# Design review of a minibinder against a histidine phosphatase family protein

The target was a histidine phosphatase family protein from Alphaproteobacteria, possibly a single domain of it.

Target sequence: MTNMKRLILLRHAAANGAENGLNDRDRALTDIGYAEAGQQAKWLTAHSLIPQYALVSAALRARQTWGVMRKRLLSPPHEYQDALYLAEPGTLLEHVGSLPEQIETAILVAHNPGIEVLSRMLAGDAPNVDAMRDMARGYPTAGIAHFDIETETWEQIAISGVRLSGFARPYNEDD

Starting binder sequence: QSSADELVSRVRKVIRRFRRALKDSGLSKSTKEKFARRFVKKLRRYMREWRREHPDDPEEAEKAVKIAEELLEEFLEEVEQ

The predicted pose of the binder on its target:
């Protein structure tokens, strides 16, 4: 058993704005959001970042983001959880910390500002200056931060040696 | 060098990282306070579990948890200013 875990933090892809009578939880991905999710799934595959488990917010836009991505990522087990909807960094961290120890690579699909603050906290003073700088420009929809974590257990992730290994934002073909 | 010293050092480091993340976030004061309070709540739970896992020297473990708790209280007070 290695003492390394890999965590992928994904902000859901672009979604429609608020509308009268529509709960925020029910906002769906735009056409651009679907394209972003597909692009980022290809990026993860190309970088050998295949999750063994996915923790996904129960919000429609997060479920749709994962739905686009899961086939390309070899359809790992996943959970849709109400508790991850607009969750604060502490709640996000708690759910990651509850992952079974045999899971070595996991993805969390959630929302800003929680996902961005958690990613910045985990990055700390990481030596990957380029990823830190890119993430500092903002955490767009479908943005990915991924981390290598020196830990034997997911429970210890908050206080473990964490290394921001990269940051990926979706590309705009026309802009 | 002890596990107690390690706990305090890690909590201090985590607070520093979280303080920076909140500062750089551009979030409202009330949102920063909310995130800080909930984060501290999770750390307190971790510290209680850490104490249970270190029964061989309960006085040293309790001292470490007390120091860590003081760091967390100072952090919350800072955010709420």
């Amino acid at each position: 058993m290695t003492n390394m875990k890999r965590l992928i933090l994904l902000r859901h892809a672009a979604a429609n704005g608020a509308e009268n009578g529509l709960n925020d939880r029910d906002r769906a991905l735009t056409d651009i959001g679907y394209a972003e999710a597909g692009q980022q799934a290809k990026w993860l595959t190309a970088h050998s970042l295949i999750p063994q488990y996915a923790l996904v917010s129960a919000a429609l836009r997060a479920r749709q983001t994962w739905g686009v991505m899961r086939k390309r990522l070899l359809s790992p087990p996943h959970e849709y959880q109400d508790a991850l909807y607009l969750a604060e960094p502490g709640t996000l961290l708690e759910h990651v910390g509850s992952l079974p120890e045999q899971i070595e690579t996991a993805i969390l699909v959630a929302h800003n500002p929680g996902i961005e603050v958690l990613s910045r906290m985990l990055a700390g003073d990481a030596p990957n200056v380029d990823a830190m700088r890119d993430m500092a420009r903002g955490y767009p929809t479908a943005g990915i931060a991924h981390f290598d974590i020196e830990t034997e257990t997911w429970e210890q992730i908050a206080i473990s040696g964490v290394r921001l290994s990269g940051f990926a934002r979706p590309y705009n073909e026309d802009d | 060098q002890s596990s107690a010293d390690e706990l305090v050092s890690r909590v201090r480091k985590v607070i520093r990282r979280f303080r920076r993340a909140l500062k750089d976030s551009g979030l409202s004061k009330s949102t920063k306070e909310k995130f800080a309070r909930r984060f501290v709540k999770k750390l307190r739970r971790y510290m209680r579990e850490w104490r249970r896992e270190h029964p061989d020297d309960p006085e040293e473990a309790e001292k470490a948890v007390k120091i860590a708790e003081e760091l967390l209280e100072e952090f919350l007070e800072e955010v709420e200013q």

All structures and effects of sequence changes were inferred from computer predictions, not measured.

## The contacts around target Ile159 and Pro89, and an outlying loop

Round 1 made the substitution R10Y in the binder's first helix, where Arg10 lay against target Ile159. Predicted binding was far weaker than for the starting design, which remained the parent, the best design so far and the basis for the next round. The variant could not be placed reliably on the target. A rigid aromatic ring may have fitted poorly where the flexible arginine had rested.

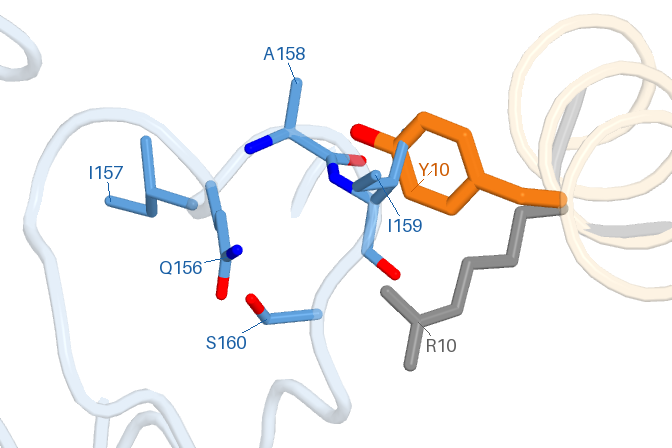
R10Y, laid onto the parent's pose near target Gln156 to Ser160, with the old side chain gray, the new one orange and target residues blue. Here and below, any dashes link polar atoms that lie close in one sampled model; only those that persist from model to model count as bonds in the text.

Round 2 introduced D57R in a binder loop, where Asp57 had no steady contact with the target. Computed binding hardly moved, and the parent was kept. Arg57 found no lasting partner either, so the charge reversal was probably too remote to matter.

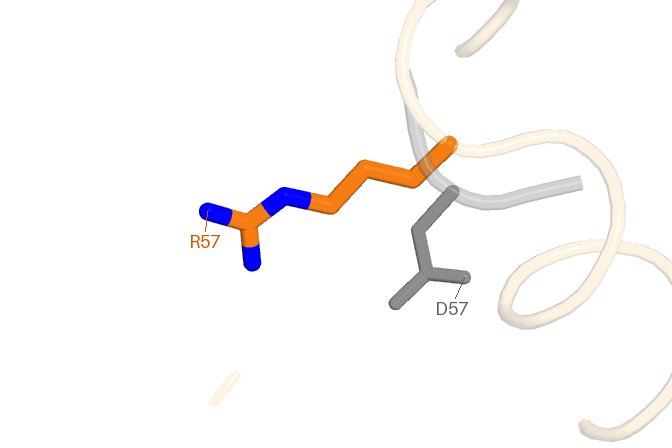
D57R, with no target residue close enough to be drawn.

In round 3, F35I replaced a phenylalanine in the second helix that touched target Glu88, Pro89, Pro113, Gly114 and Val117. The modelled interface deteriorated sharply, and the substitution was dropped. No dependable binding arrangement emerged. Proline rings and the exposed backbone at glycine offer good surfaces for a flat aromatic group, and the shorter, branched isoleucine probably could not cover them despite being hydrophobic.

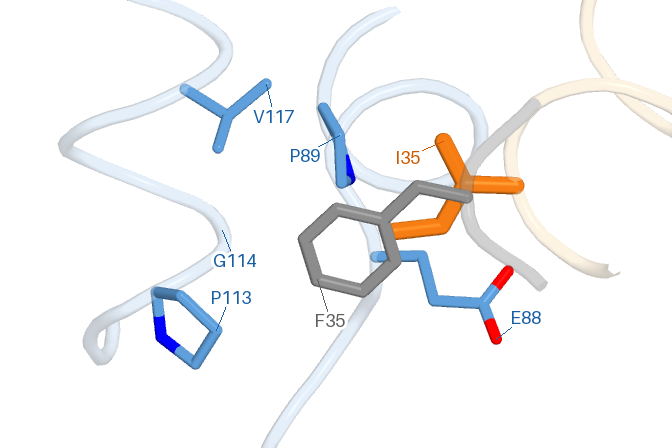
F35I among target Glu88, Pro89, Pro113, Gly114 and Val117.

Round 4 tested R10F, again replacing the arginine beside target Ile159. Computed binding went down steeply, and Arg10 stayed. The binder's position was again uncertain. Because phenylalanine and tyrosine fared alike, the likely cause was the ring or the loss of arginine, rather than the tyrosine hydroxyl.

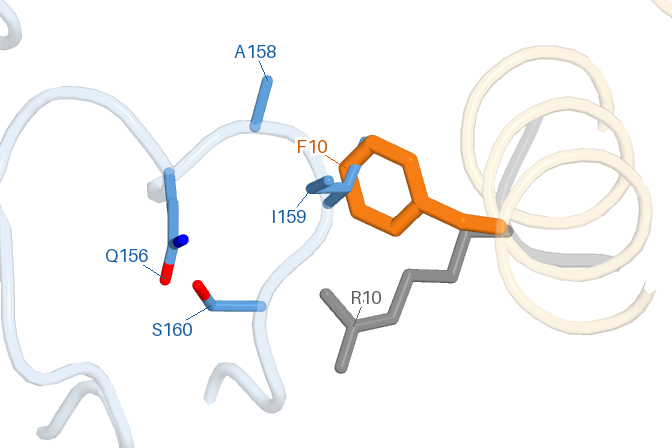
R10F, laid onto the parent's pose, with target Gln156, Ala158, Ile159 and Ser160.

## The target surface from Pro113 to Asp125

Round 5 made S25D in the first helix, where Ser25 only grazed target Val117. Predicted binding was about the same, so the parent stood. Asp25 had no steady contact, and the binder shifted. Its Arg17 and Arg20 gained hydrogen bonds to the backbone of target Ser160 and Gly124, respectively, and its Leu27 reached target Val117. Meanwhile, binder Arg10, Phe18 and Lys34 lost their respective packing against target Ile159, Pro89 and Glu88. These gains and losses may have cancelled.

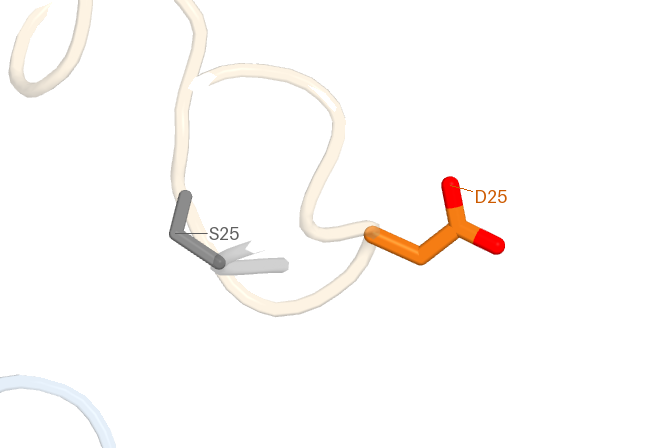
S25D, with the old binder laid onto the new pose and no target residue near enough to draw.

In round 6, A21M lengthened a first-helix side chain that sat against target Arg120 and Met121. The modelled interface deteriorated, and alanine was retained. The prediction gave no trustworthy placement for the variant. Alanine probably let the binder and target helices approach closely, leaving little room for methionine.

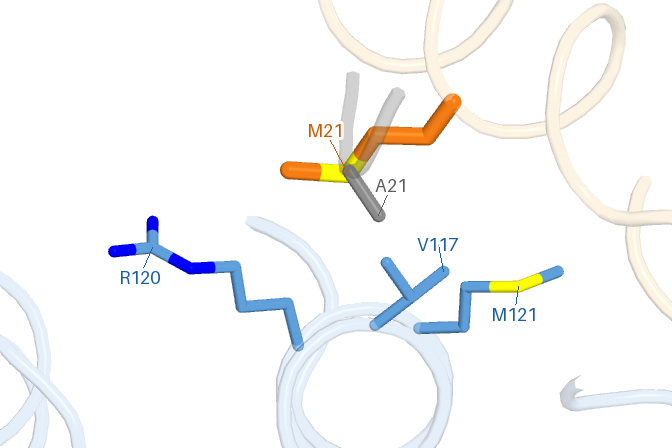
A21M beside target Val117, Arg120 and Met121.

Round 7 brought R17Y, one helical turn away, where Arg17 rested on target Gly124. The result was much weaker predicted binding, and the parent was unchanged. With the complex poorly defined, no new contacts could be assigned. Tyrosine may have been too rigid to follow the target loop, and it also removed a positive charge near the acidic target Asp125.

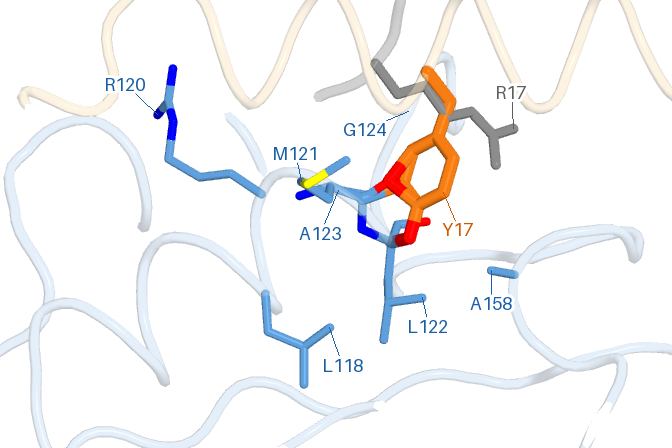
R17Y with target Leu118, Arg120 to Gly124, and Ala158.

Round 8 placed L27E in the loop between the first two binder helices, where Leu27 touched target Pro113. Computed binding stayed level, and the substitution was not adopted. Glu27 still lay against that proline, suggesting that its methylene groups could supply the contact while its charge remained exposed to water.

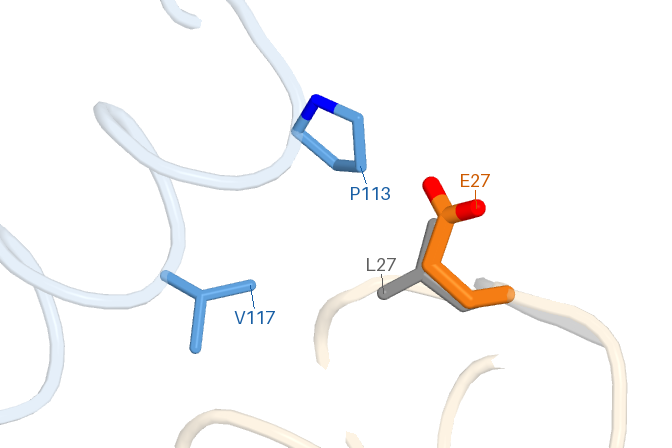
L27E next to target Pro113 and Val117.

## The region between target Leu93 and Ala158

Round 9 made K42Y in the second helix, where Lys42 lay against target Glu94 and formed a salt bridge with it. The modelled interface improved greatly, and this variant became the parent. Tyr42 kept contact with target Glu94 and also reached Gly90, Leu93 and Ala158. Elsewhere, binder Arg17 met target Met121 and binder Arg38 met target Thr91, while binder Arg16 lost its salt bridge to target Asp125. The ring probably filled space between two target helices, burying enough surface to outweigh the lost charge pairs.

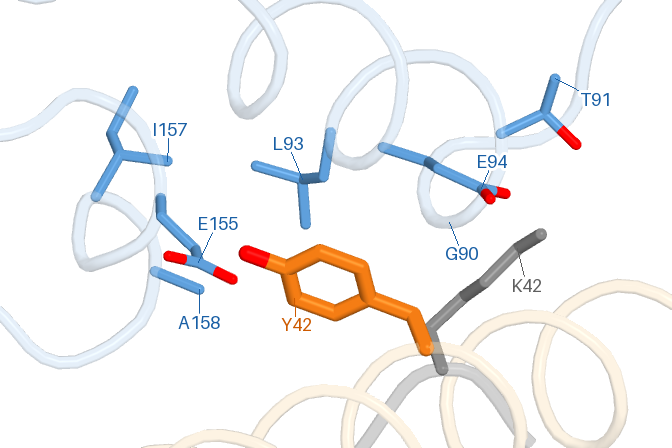
K42Y among target Gly90, Thr91, Leu93, Glu94, Glu155, Ile157 and Ala158.

In round 10, F39Q altered a second-helix residue that contacted target Leu93 and Met121. Against the new parent, predicted binding was far weaker, so Phe39 stayed. The variant had no well-defined position on the target. Glutamine probably put a polar amide against nonpolar side chains that could not replace its hydrogen bonds to water.

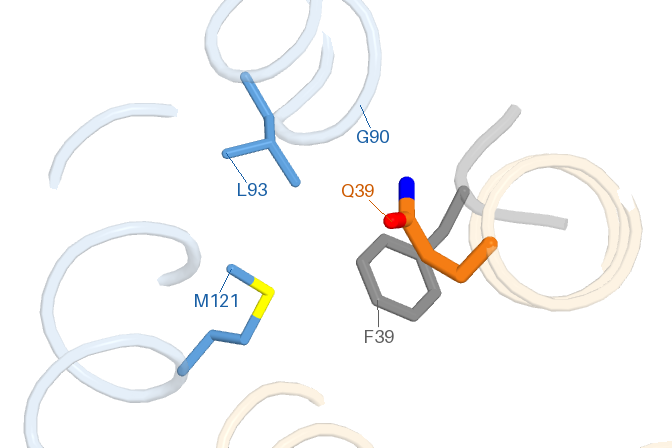
F39Q with target Gly90, Leu93 and Met121.

Round 11 tested V14F in the first helix, where Val14 touched target Ile159. Computed binding fell a long way, and the substitution was discarded. Phe14 contacted target Met121 and Ala158 instead of Ile159, and binder Arg16 regained its salt bridge to target Asp125. These contacts alone did not explain so large a loss, though the ring may have been too bulky for the space valine occupied.

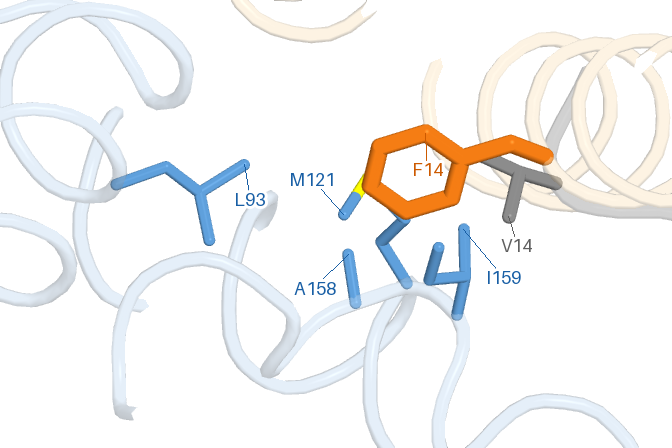
V14F near target Leu93, Met121, Ala158 and Ile159.

## The patch around target Pro113, Val117 and Met121

Round 12 introduced L27W at the binder loop leucine that rested on target Pro113. The modelled interface deteriorated severely, leaving the parent in place. The new contacts could not be established with confidence. Since glutamate had been tolerated here in the earlier parent, the bulk of tryptophan was a likelier cause than the loss of leucine.

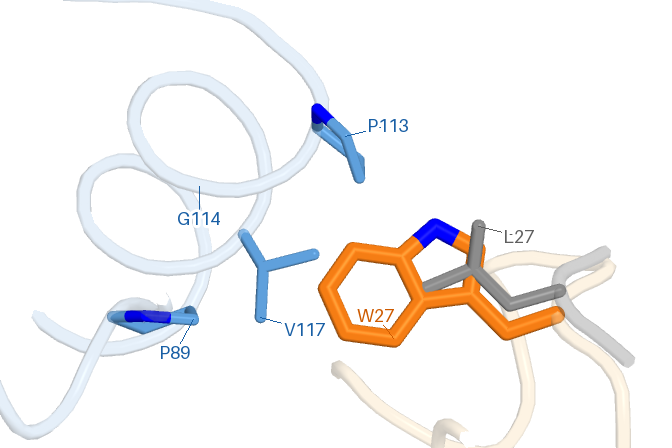
L27W with target Pro89, Pro113, Gly114 and Val117.

In round 13, L22F changed a first-helix leucine that made only glancing contact with target Val117. Predicted binding became much weaker, and Leu22 was kept. No reliable complex was obtained, and the faint original contact offered little explanation. The ring may have disturbed packing between the binder's own helices.

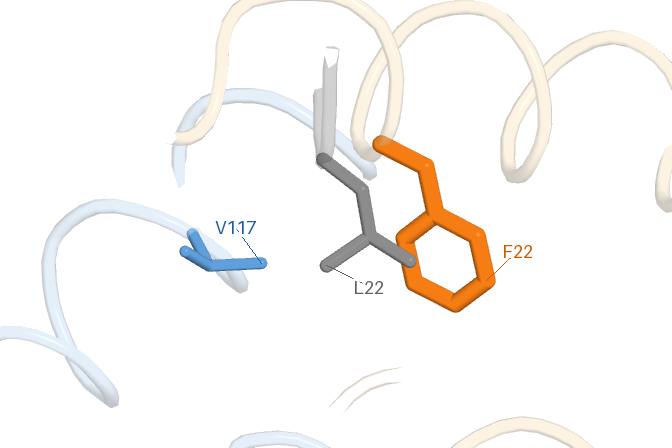
L22F beside target Val117.

Round 14 made F18A in the first helix, where Phe18 lay against target Pro89 and Met121. Computed binding went down sharply, and the parent was retained. Ala18 only brushed target Met121. Binder Phe35 also lost target Glu88, Pro113 and Gly114 while gaining Gly90. Binder Leu27 reached target Val117, and binder Tyr42 formed a hydrogen bond to the backbone of target Glu155. Phe18 therefore seemed both to cover hydrophobic target surface and to help keep Phe35 seated.

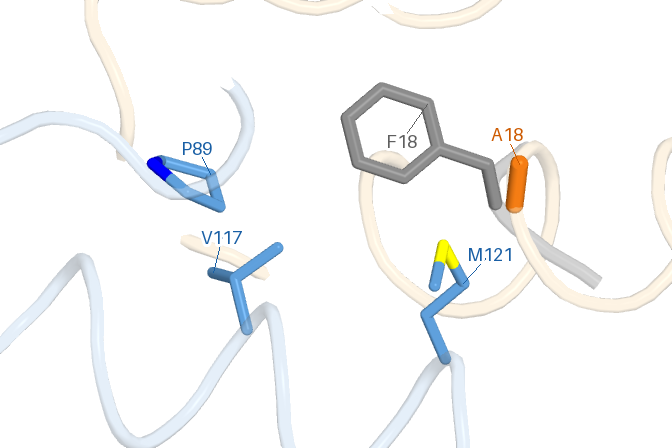
F18A with target Pro89, Val117 and Met121.

## The contacts at target Ala158 and Glu88

Round 15 tried V14T at the binder valine that touched target Ile159. The modelled interface was neither clearly better nor worse, so valine was carried forward. Thr14 made a hydrogen bond to the backbone of target Ala158 in place of the hydrophobic contact. Threonine closely resembles valine in shape, so the contrast with V14F suggested that size mattered more here than polarity.

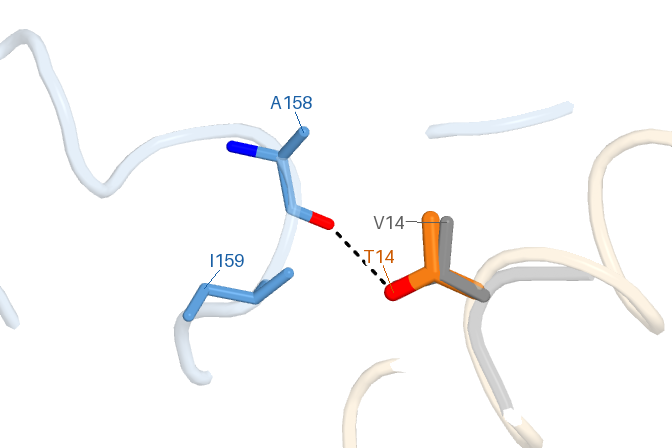
V14T next to target Ala158 and Ile159.

Round 16 made R38G in the second helix. Arg38 had lain against target Glu88, Gly90 and Thr91, with a hydrogen bond to Thr91 and a salt bridge to Glu94. Computed binding went up, and the variant became the parent. Gly38 only skimmed target Glu88 and Gly90, while binder Phe18 gained contact with target Val117. The local contacts did not explain the gain, and glycine usually destabilizes a helix. Removing the long side chain may have let the neighboring aromatic residues settle more closely.

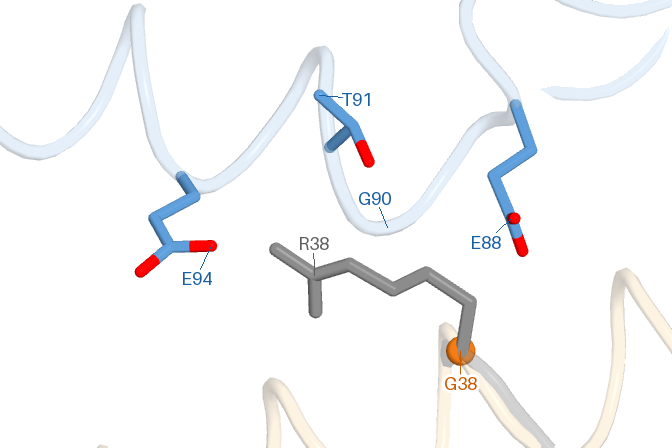
R38G with target Glu88, Gly90, Thr91 and Glu94.

In round 17, K34N shortened a second-helix lysine that rested against target Glu88. Predicted binding was essentially unchanged, and Lys34 stayed. Asn34 scarcely reached the glutamate, suggesting that this contact contributed little.

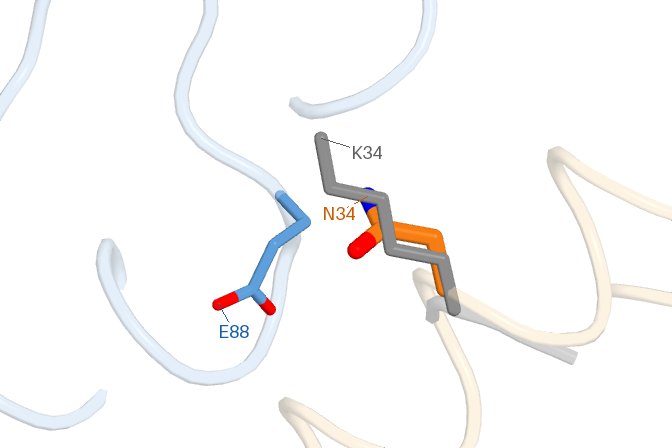
K34N beside target Glu88.

## The interface as a whole

The best design overall carried R38G/K42Y. Its predicted binding was far stronger than that of the starting design, and its interface was modelled with confidence.

Final binder sequence: QSSADELVSRVRKVIRRFRRALKDSGLSKSTKEKFARGFVKYLRRYMREWRREHPDDPEEAEKAVKIAEELLEEFLEEVEQ

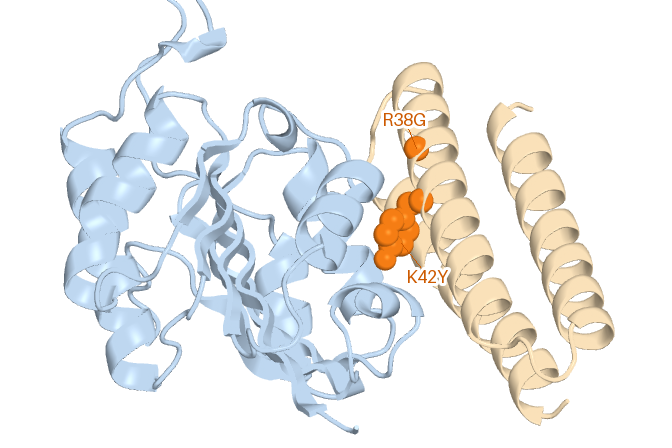
The final complex, with the target pale blue, the binder pale orange and the side chains that differ from the start as orange spheres.

The predictions favored an aromatic center on the binder. Phe35 covered the target surface around Pro89, Pro113 and Gly114, Phe18 met target Pro89, Val117 and Met121, and Phe39 met target Leu93 and Met121. Tyrosine at binder position 42 extended this cluster toward target Glu94 and Ala158. Around it, the predictions favored compact binder residues: alanine at 21, valine or threonine at 14, and glycine over arginine at 38, a preference tested only alongside Tyr42. Arginine was preferred to the aromatic residues tried at binder positions 10 and 17, facing target Ile159 and Gly124.

The polar or charged substitutions at binder positions 25, 27, 34 and 57 were tolerated without benefit. Salt bridges were a poor guide, since both adopted substitutions removed one to target Glu94. The changes to avoid, according to the predictions, were trading the central phenylalanines for smaller or polar residues, lengthening binder Ala21 to methionine, and adding aromatic bulk at binder positions 10, 14, 17, 22 or 27.